# Shaping a nanobody against a Eubacteriales N-acetyltransferase

A helix tyrosine, with glutamates just beyond it and a strand alongside, marked this site on an N-acetyltransferase from Eubacteriales. The binder was a 125-residue nanobody. All structures were predicted, and every verdict on binding was computed from their interfaces rather than measured.

Target sequence: MEWNVEENRLYSQEENGELIAEATFERKENGDININHVYVNPKMRGQSLADKTMKAMVDYLREEGCKATATCTYADSWFDKNKELCKDILSKYKEM

Starting nanobody: DVQLVESGGGLVQPGGSLRLSCAASGRSFSSATMGWFRQAPGKEREFVVAIGSFGRTKDAVSLEGRFTISRDNAKNTVYLQINSLRPEDTAVYYCASSNRVGLSYEERLRTGAYWGQGTLVTVSS

Computed backbone of the complex, before any changes:
Amino acid sequence: MEWNVEENRLYSQEENGELIAEATFERKENGDININHVYVNPKMRGQSLADKTMKAMVDYLREEGCKATATCTYADSWFDKNKELCKDILSKYKEM
Amino acid sequence: DVQLVESGGGLVQPGGSLRLSCAASGRSFSSATMGWFRQAPGKEREFVVAIGSFGRTKDAVSLEGRFTISRDNAKNTVYLQINSLRPEDTAVYYCASSNRVGLSYEERLRTGAYWGQGTLVTVSS
């Protein structure tokens, strides 16, 4: 899948422009980001697209050198399940 | 659609310094990966330096830190500071922009990027 970032959205589209999946986020004053929404096209259920979206977001954060919090319930739960793999990009300010 | 315009090229003496500018227009500048490449006569275009949307920079190891990138999101402009200029730095310098992620900075810029027309830097021998 090809991932792009524009206007605080990380997203992937079909060649015809149909949205496959996206995560939206906001920049915090301390330079960290907060993930506030994850969308998956309902026509494409059963392809683990929400998990793929979170993995793409983590890769992006690592490349940018950013840390994250999540107010999105899916993203928050996903980080809890994957905490050991994501310790390098989880924000210390959220944890204490 | 993004339009990139480089400026600041010219003739300089060895050991000198030069600052190139890249003005961007079109879609959001602040979320793009921006970078500089160069192409000397008869050679392939080579990666110089890049800056991400959050300000992290990546440079080509072979250039020994002589090339510093910065961005000014208020002016939609990226700068390349070139120090300790050498004759082998003579090249056309290109600005590039990409919204692609999930790749290294260099790969983002080599894949589906917008490019400027270039500005010539000549270092006299």
């Amino acid at each position: 899948m090809e991932w792009n970032v524009e206007e605080n959205r990380l997203y992937s589209q079909e060649e015809n422009g149909e949205l496959i999946a996206e995560a939206t986020f906001e920049r915090k004053e301390n330079g960290d980001i907060n993930i506030n929404h994850v969308y998956v096209n309902p026509k494409m259920r059963g392809q683990s697209l929400a998990d793929k979206t979170m993995k793409a977001m983590v890769d992006y954060l690592r490349e940018e050198g950013c840390k994250a919090t999540a107010t999105c319930t899916y993203a928050d739960s996903w980080f809890d399940k994957n905490k050991e793999l994501c310790k390098d990009i989880l924000s210390k300010y959220k944890e204490m | 659609d993004v339009q990139l315009v480089e400026s600041g090229g010219g003739l300089v003496q060895p050991g000198g310094s030069l600052r190139l500018s890249c003005a961007a227009s079109g879609r959001s500048f602040s979320s793009a990966t921006m970078g500089w490449f160069r192409q000397a006569p008869g050679k392939e275009r080579e990666f110089v330096v890049a800056i991400g949307s959050f300000g992290r920079t990546k440079d080509a190891v072979s250039l020994e830190g002589r090339f510093t990138i910065s961005r000014d999101n208020a002016k939609n402009t990226v700068y390349l500071q070139i120090n300790s200029l050498r004759p082998e730095d003579t090249a056309v310098y290109y600005c590039a922009s990409s919204n692609r992620v999930g790749l290294s900075y260099e790969e983002r810029l080599r894949t589906g990027a917008y490019w400027g027309q270039g500005t010539l830097v000549t270092v006299s021998s």

Numbering runs sequentially along each chain, with no antibody scheme. Replacements are always in the nanobody, and the residues they contact belong to the target. Each variant was built on and compared with the baseline, the best design up to that point.

## 1. F54S + N99L

Phe54 in CDR2 lay against target Arg27, Ile33, Tyr60, Glu64 and Cys66. Asn99 in CDR3 hydrogen-bonded to the backbone of strand residue Val5 and touched Glu6. Predicted affinity fell sharply.

Ser54 reached only Glu64, and Leu99 kept just the main-chain bond to Val5. Removing a ring from a partly hydrophobic patch was probably costly, although the lost asparagine contacts could also have mattered.

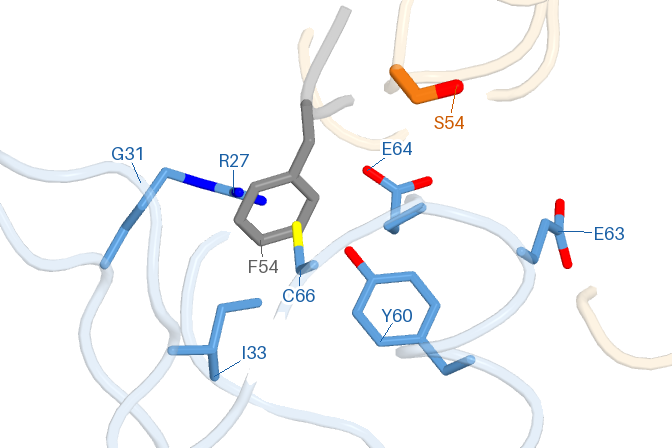
F54S near target Arg27, Ile33, Tyr60, Glu64 and Cys66, with the old side chain gray, the new one orange and target residues blue. Each close-up shows one of several predicted models, with close polar atoms joined by dashes; the text goes by what most predictions agree on, which may be fewer bonds.

## 2. R100Y + Y105D

In CDR3, Arg100 formed a salt bridge with target Glu2, while Tyr105 packed against and hydrogen-bonded to Glu63 and Glu64. This was a far poorer predicted binder.

No reliable pose emerged. Removing a positive charge and adding a negative one plausibly suited this acidic surface badly.

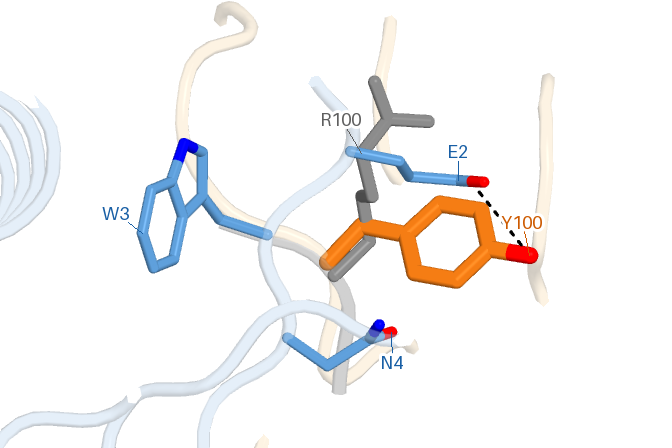
R100Y beside target Glu2, Trp3 and Asn4.

## 3. R56Q + N99Q

Arg56 in CDR2 hydrogen-bonded to the backbone of target Arg62 and Glu63 and rested on Glu64. Asn99 held the Val5 backbone and touched Glu6. Predicted affinity was lower.

Gln56 retained only the Glu64 packing, and Gln99 only the main-chain bond. Glutamine apparently reproduced neither arginine's reach to the helix end nor asparagine's short fit against the strand.

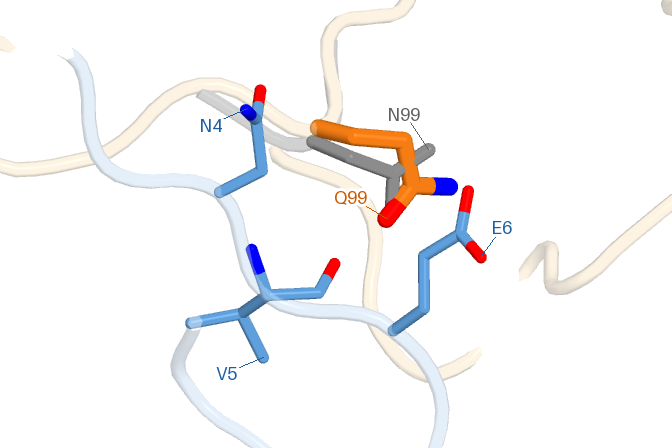
N99Q alongside target Asn4, Val5 and Glu6.

## 4. G52D + R56S

Gly52 in CDR2 grazed target Glu64, and Arg56 bonded to the helix backbone nearby. Predicted affinity fell steeply.

The complex could not be modelled confidently. Aspartate may have crowded or repelled Glu64, while serine was probably too short to replace the arginine.

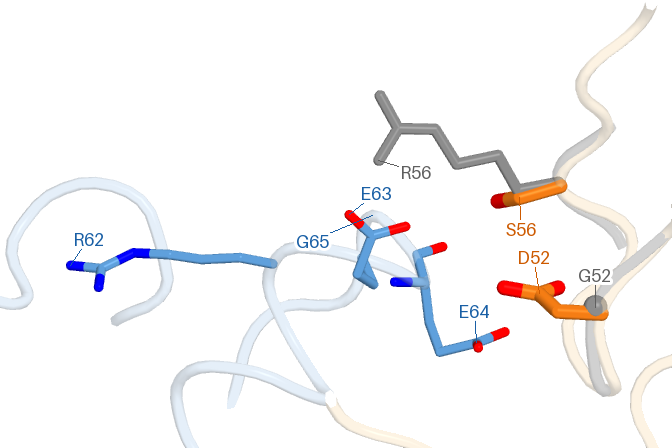
R56S and G52D near target Arg62, Glu63, Glu64 and Gly65, with the variant laid onto the earlier design's pose.

## 5. G52Q + L103M

Gly52 had only marginal contact with target Glu64, as did CDR3's Leu103 with Glu63. The pair gave much lower predicted affinity.

Again the placement was uncertain. Since neutral glutamine fared badly too, position 52 may have needed glycine's small size or flexibility, but neither replacement there was tested alone.

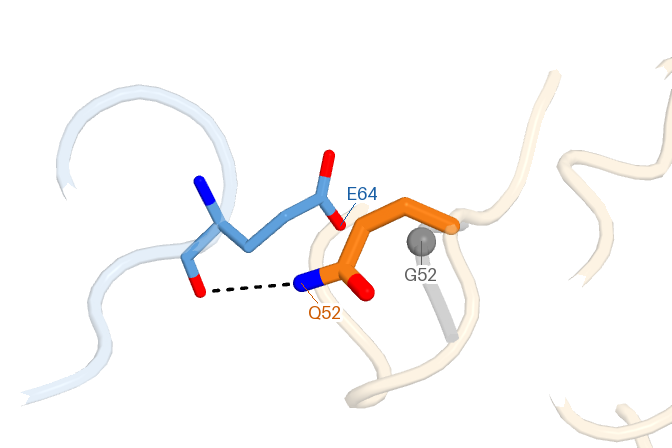
G52Q next to target Glu64.

## 6. F54Y + Y105F

Phe54 covered the patch around target Ile33 and Cys66, and Tyr105 lay on Glu63 and Glu64, hydrogen-bonding to both. Predicted affinity rose, and both replacements entered the baseline.

Tyr54 kept the same packing partners. Phe105 stayed on both glutamates, without the hydroxyl bonds but with a main-chain bond to Glu63. Nanobody Arg108 gained packing on Glu63, while Ser53 lost its bond to Tyr60. These contacts did not clearly explain the gain, though they suggested that the hydroxyl at 105 was dispensable.

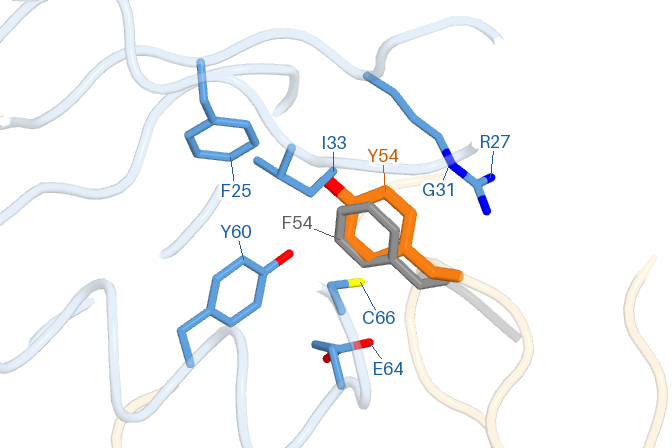
F54Y among target Phe25, Arg27, Ile33, Tyr60, Glu64 and Cys66.

## 7. K58E + F105H

Lys58 in CDR2 made a salt bridge with target Glu63, which Phe105 also covered along with Glu64. The result was a much poorer predicted binder.

There was no dependable pose to inspect. Charge reversal opposite Glu63 was a likely cause, and the smaller, more polar histidine may have contributed.

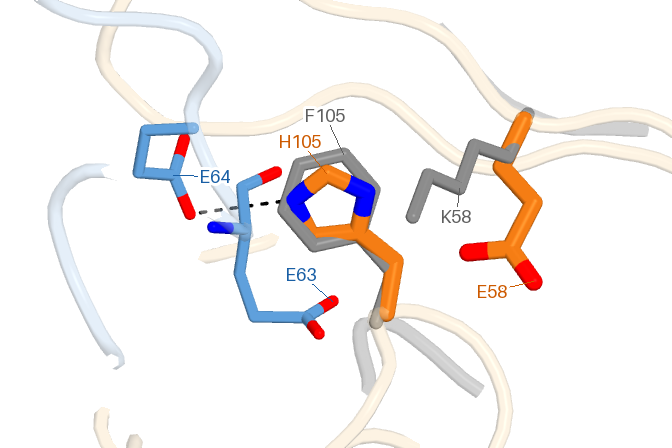
F105H and K58E facing target Glu63 and Glu64.

## 8. Y54F + R108P

Tyr54 occupied the Ile33 patch, while Arg108 in CDR3 touched target Glu63 and paired with Glu64. Predicted affinity fell a long way.

Phe54 preserved the packing, but Pro108 made no persistent target contact. The missing salt bridge, or proline's constraint on the loop, therefore seemed the likelier source of the loss.

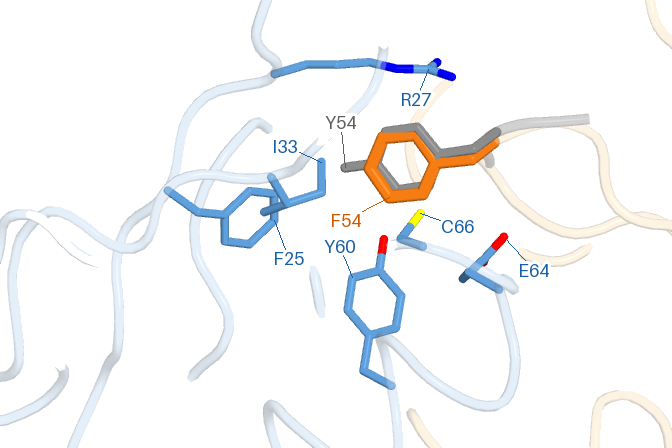
Y54F amid target Phe25, Arg27, Ile33, Tyr60, Glu64 and Cys66.

## 9. S53R + Y54D

Ser53 in CDR2 bonded through its main chain to target Glu64, beside Tyr54 on its patch. Predicted affinity was far lower.

Arg53 formed a salt bridge with Glu64 but approached the target's like-charged Arg27. Asp54 lost the ring's packing and sat near Glu64, and nanobody Lys58 lost its salt bridge. Lost packing and repulsion probably outweighed the new charge pairs.

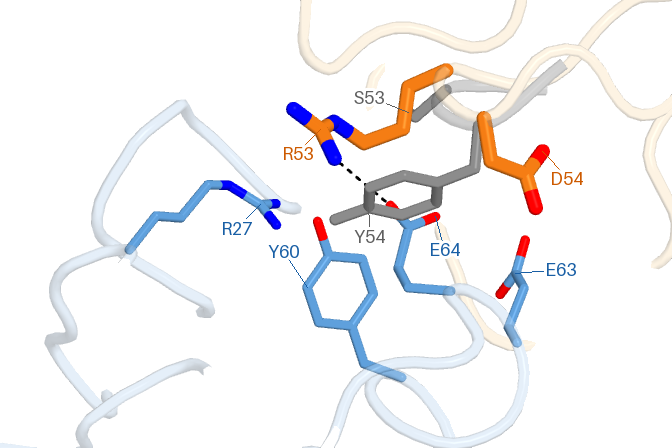
Y54D and S53R near target Arg27, Tyr60, Glu63 and Glu64, with the old binder laid onto the new pose.

## 10. S30I + V101Y

Ser30 in CDR1 brushed target Glu7. Val101 in CDR3 paired backbones with Trp3 and nestled against Trp3, Asn4, Val5, Leu10 and Tyr60. Predicted affinity fell heavily.

Ile30 found no stable partner. Tyr101 kept its hold on Trp3 but left Asn4, Val5 and Leu10 for helix residues Ala56, Asp59 and Tyr60. Its new hydrogen bonds to the helix apparently could not make up for valine's compact fit.

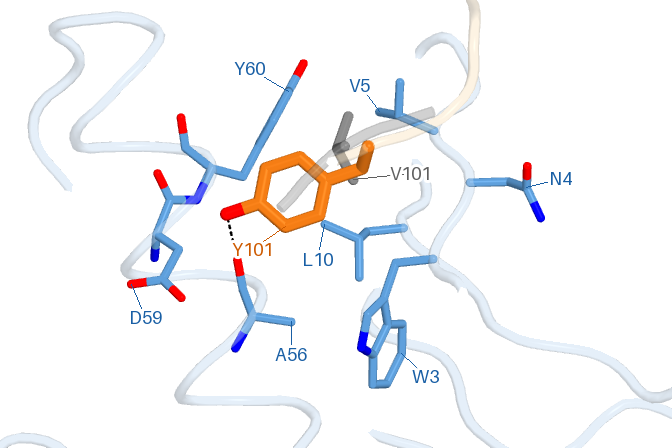
V101Y among target Trp3, Asn4, Val5, Leu10, Ala56, Asp59 and Tyr60.

## 11. Y54I + F105Y

Tyr54 spanned target Arg27, Ile33, Tyr60, Glu64 and Cys66, and Phe105 rested on Glu63 and Glu64. This combination was a far poorer predicted binder.

Ile54 touched only Glu64 and Cys66. Tyr105 regained its original hydrogen bonds, while nanobody Lys58 lost its salt bridge. Hydrophobicity alone seemed insufficient at 54, where a ring reached farther.

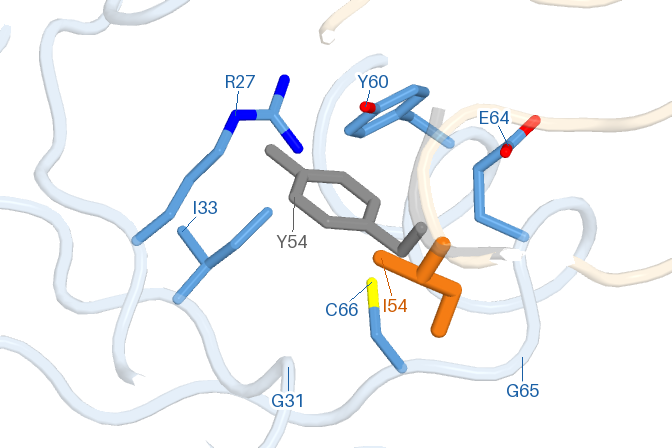
Y54I near target Arg27, Ile33, Tyr60, Glu64 and Cys66.

## 12. S53R + L103V

Ser53 offered a main-chain bond to target Glu64, and Leu103 scarcely met Glu63. Predicted affinity was higher, so both replacements were carried forward.

Arg53 kept the Glu64 bond and added hydrogen bonds to Tyr60 and the Glu7 backbone. Val103 packed on Asp59. Nanobody Arg108 gained packing and a hydrogen bond at Tyr60, which Tyr54 no longer touched. Either replacement could have driven the gain. The contrast with variant 9 suggested that the value of Arg53 depended on its neighbours.

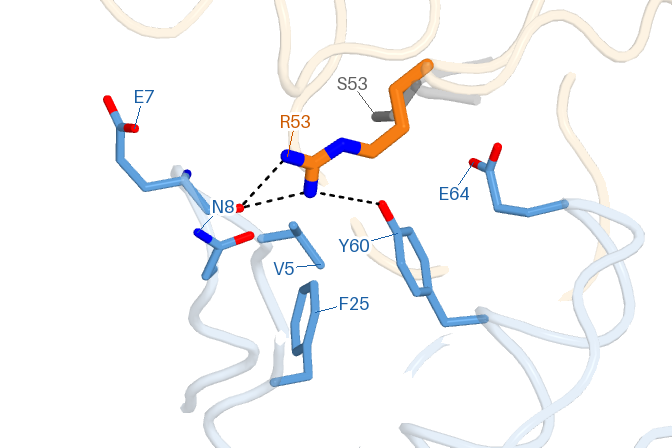
S53R among target Val5, Glu7, Asn8, Phe25, Tyr60 and Glu64.

## 13. Y54R + V103I

Tyr54 now contacted target Arg27, Ile33, Glu64 and Cys66, while Val103 sat on Asp59. Predicted affinity fell dramatically.

The pose shifted, leaving Arg54 with only Glu64 and Ile103 with no lasting contact. Nanobody Arg53 lost its Glu7 bond and moved near target Arg27. Even on an acidic target, positive charge seemed a poor substitute for a ring beside that arginine.

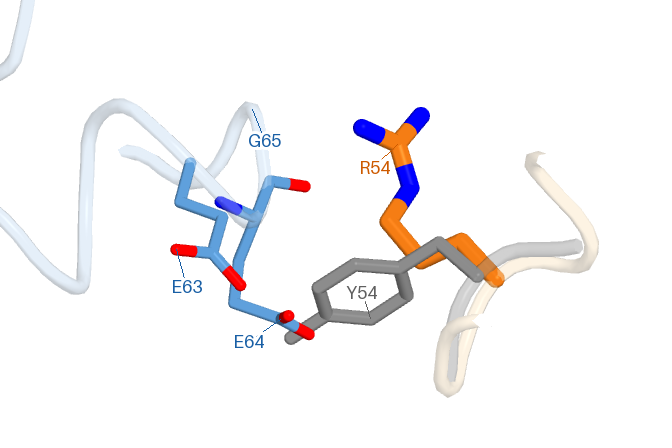
Y54R near target Glu63, Glu64 and Gly65, with the old binder laid onto the new pose.

## 14. R53Y + R108Q

Arg53 linked target Glu7, Tyr60 and Glu64. Arg108 engaged Tyr60 and Glu63 and formed a salt bridge with Glu64. Predicted affinity came out lower.

Tyr53 bonded to Glu7 and packed on Glu7 and Arg27, but lost the Tyr60 bond. Gln108 merely skimmed Glu63, and nanobody Val103 left Asp59. A weaker grip on the helix was the likely explanation.

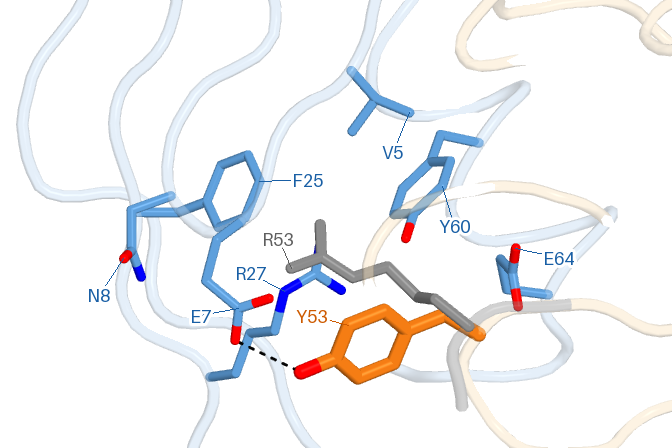
R53Y among target Val5, Glu7, Asn8, Arg27, Tyr60 and Glu64.

## 15. R53V + Y54F

Arg53 reached across to target Glu7 and Tyr60, while Tyr54 covered Arg27, Ile33, Glu64 and Cys66. The variant was a poorer predicted binder.

Val53 contacted only Glu64, whereas Phe54 kept the patch and added Tyr60. With the ring packing intact, the loss plausibly came from arginine's missing hydrogen bonds, although the tyrosine hydroxyl may have counted too.

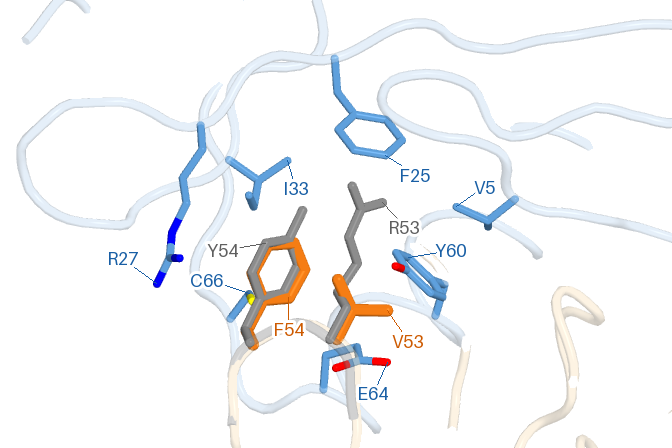
Y54F and R53V near target Val5, Arg27, Ile33, Tyr60, Glu64 and Cys66.

## 16. S28D + Y54E

Ser28 in CDR1 lightly touched target Glu6, and Tyr54 sat on its usual patch. Predicted affinity fell.

Asp28 placed a like charge beside Glu6. Glu54 lost the packing on Ile33 and Glu64 but retained Cys66 and formed a salt bridge with target Arg27. That pairing may explain why the fall was smaller than with other nonaromatic residues at 54.

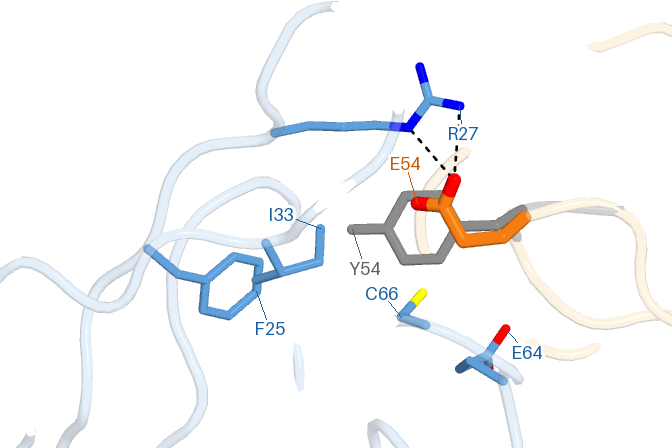
Y54E near target Phe25, Arg27, Ile33, Glu64 and Cys66.

## The best design and what the target wants

Variant 12 was the best overall, carrying S53R + F54Y + L103V + Y105F. Its predicted affinity was far higher than the starting nanobody's, and its interface was modelled confidently.

Final nanobody: DVQLVESGGGLVQPGGSLRLSCAASGRSFSSATMGWFRQAPGKEREFVVAIGRYGRTKDAVSLEGRFTISRDNAKNTVYLQINSLRPEDTAVYYCASSNRVGVSFEERLRTGAYWGQGTLVTVSS

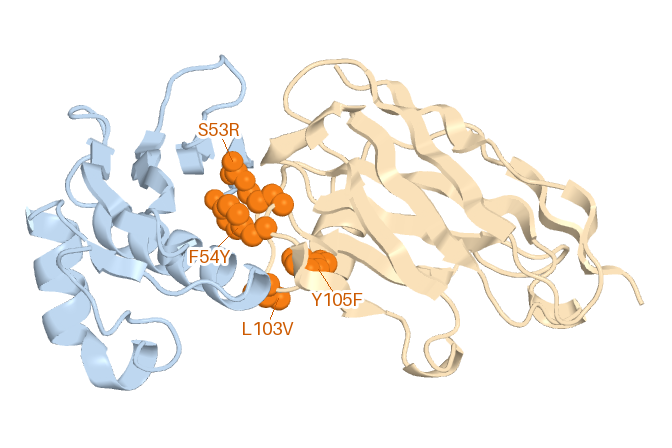
The final complex, with the target pale blue, the nanobody pale orange and side chains that differ from the start as orange spheres.

Because replacements came in pairs, individual preferences remained inferences. The predictions favored an aromatic ring at nanobody position 54, against target Arg27, Ile33 and Cys66, and phenylalanine at 105, over Glu63 and Glu64. They favored compact valines at 101, between the Trp3 strand and Tyr60, and at 103, against Asp59.

Around that packing, the predictions favored long, basic side chains: Arg53 toward target Glu7 and Tyr60, Arg56 at the helix end, Lys58 opposite Glu63, Arg100 opposite Glu2 and Arg108 opposite Glu64. Asn99 suited the Val5 backbone. They disfavored acidic residues facing the target's glutamates, a side chain at 52, a bulky ring at 101, proline at 108 and giving up the ring at 54.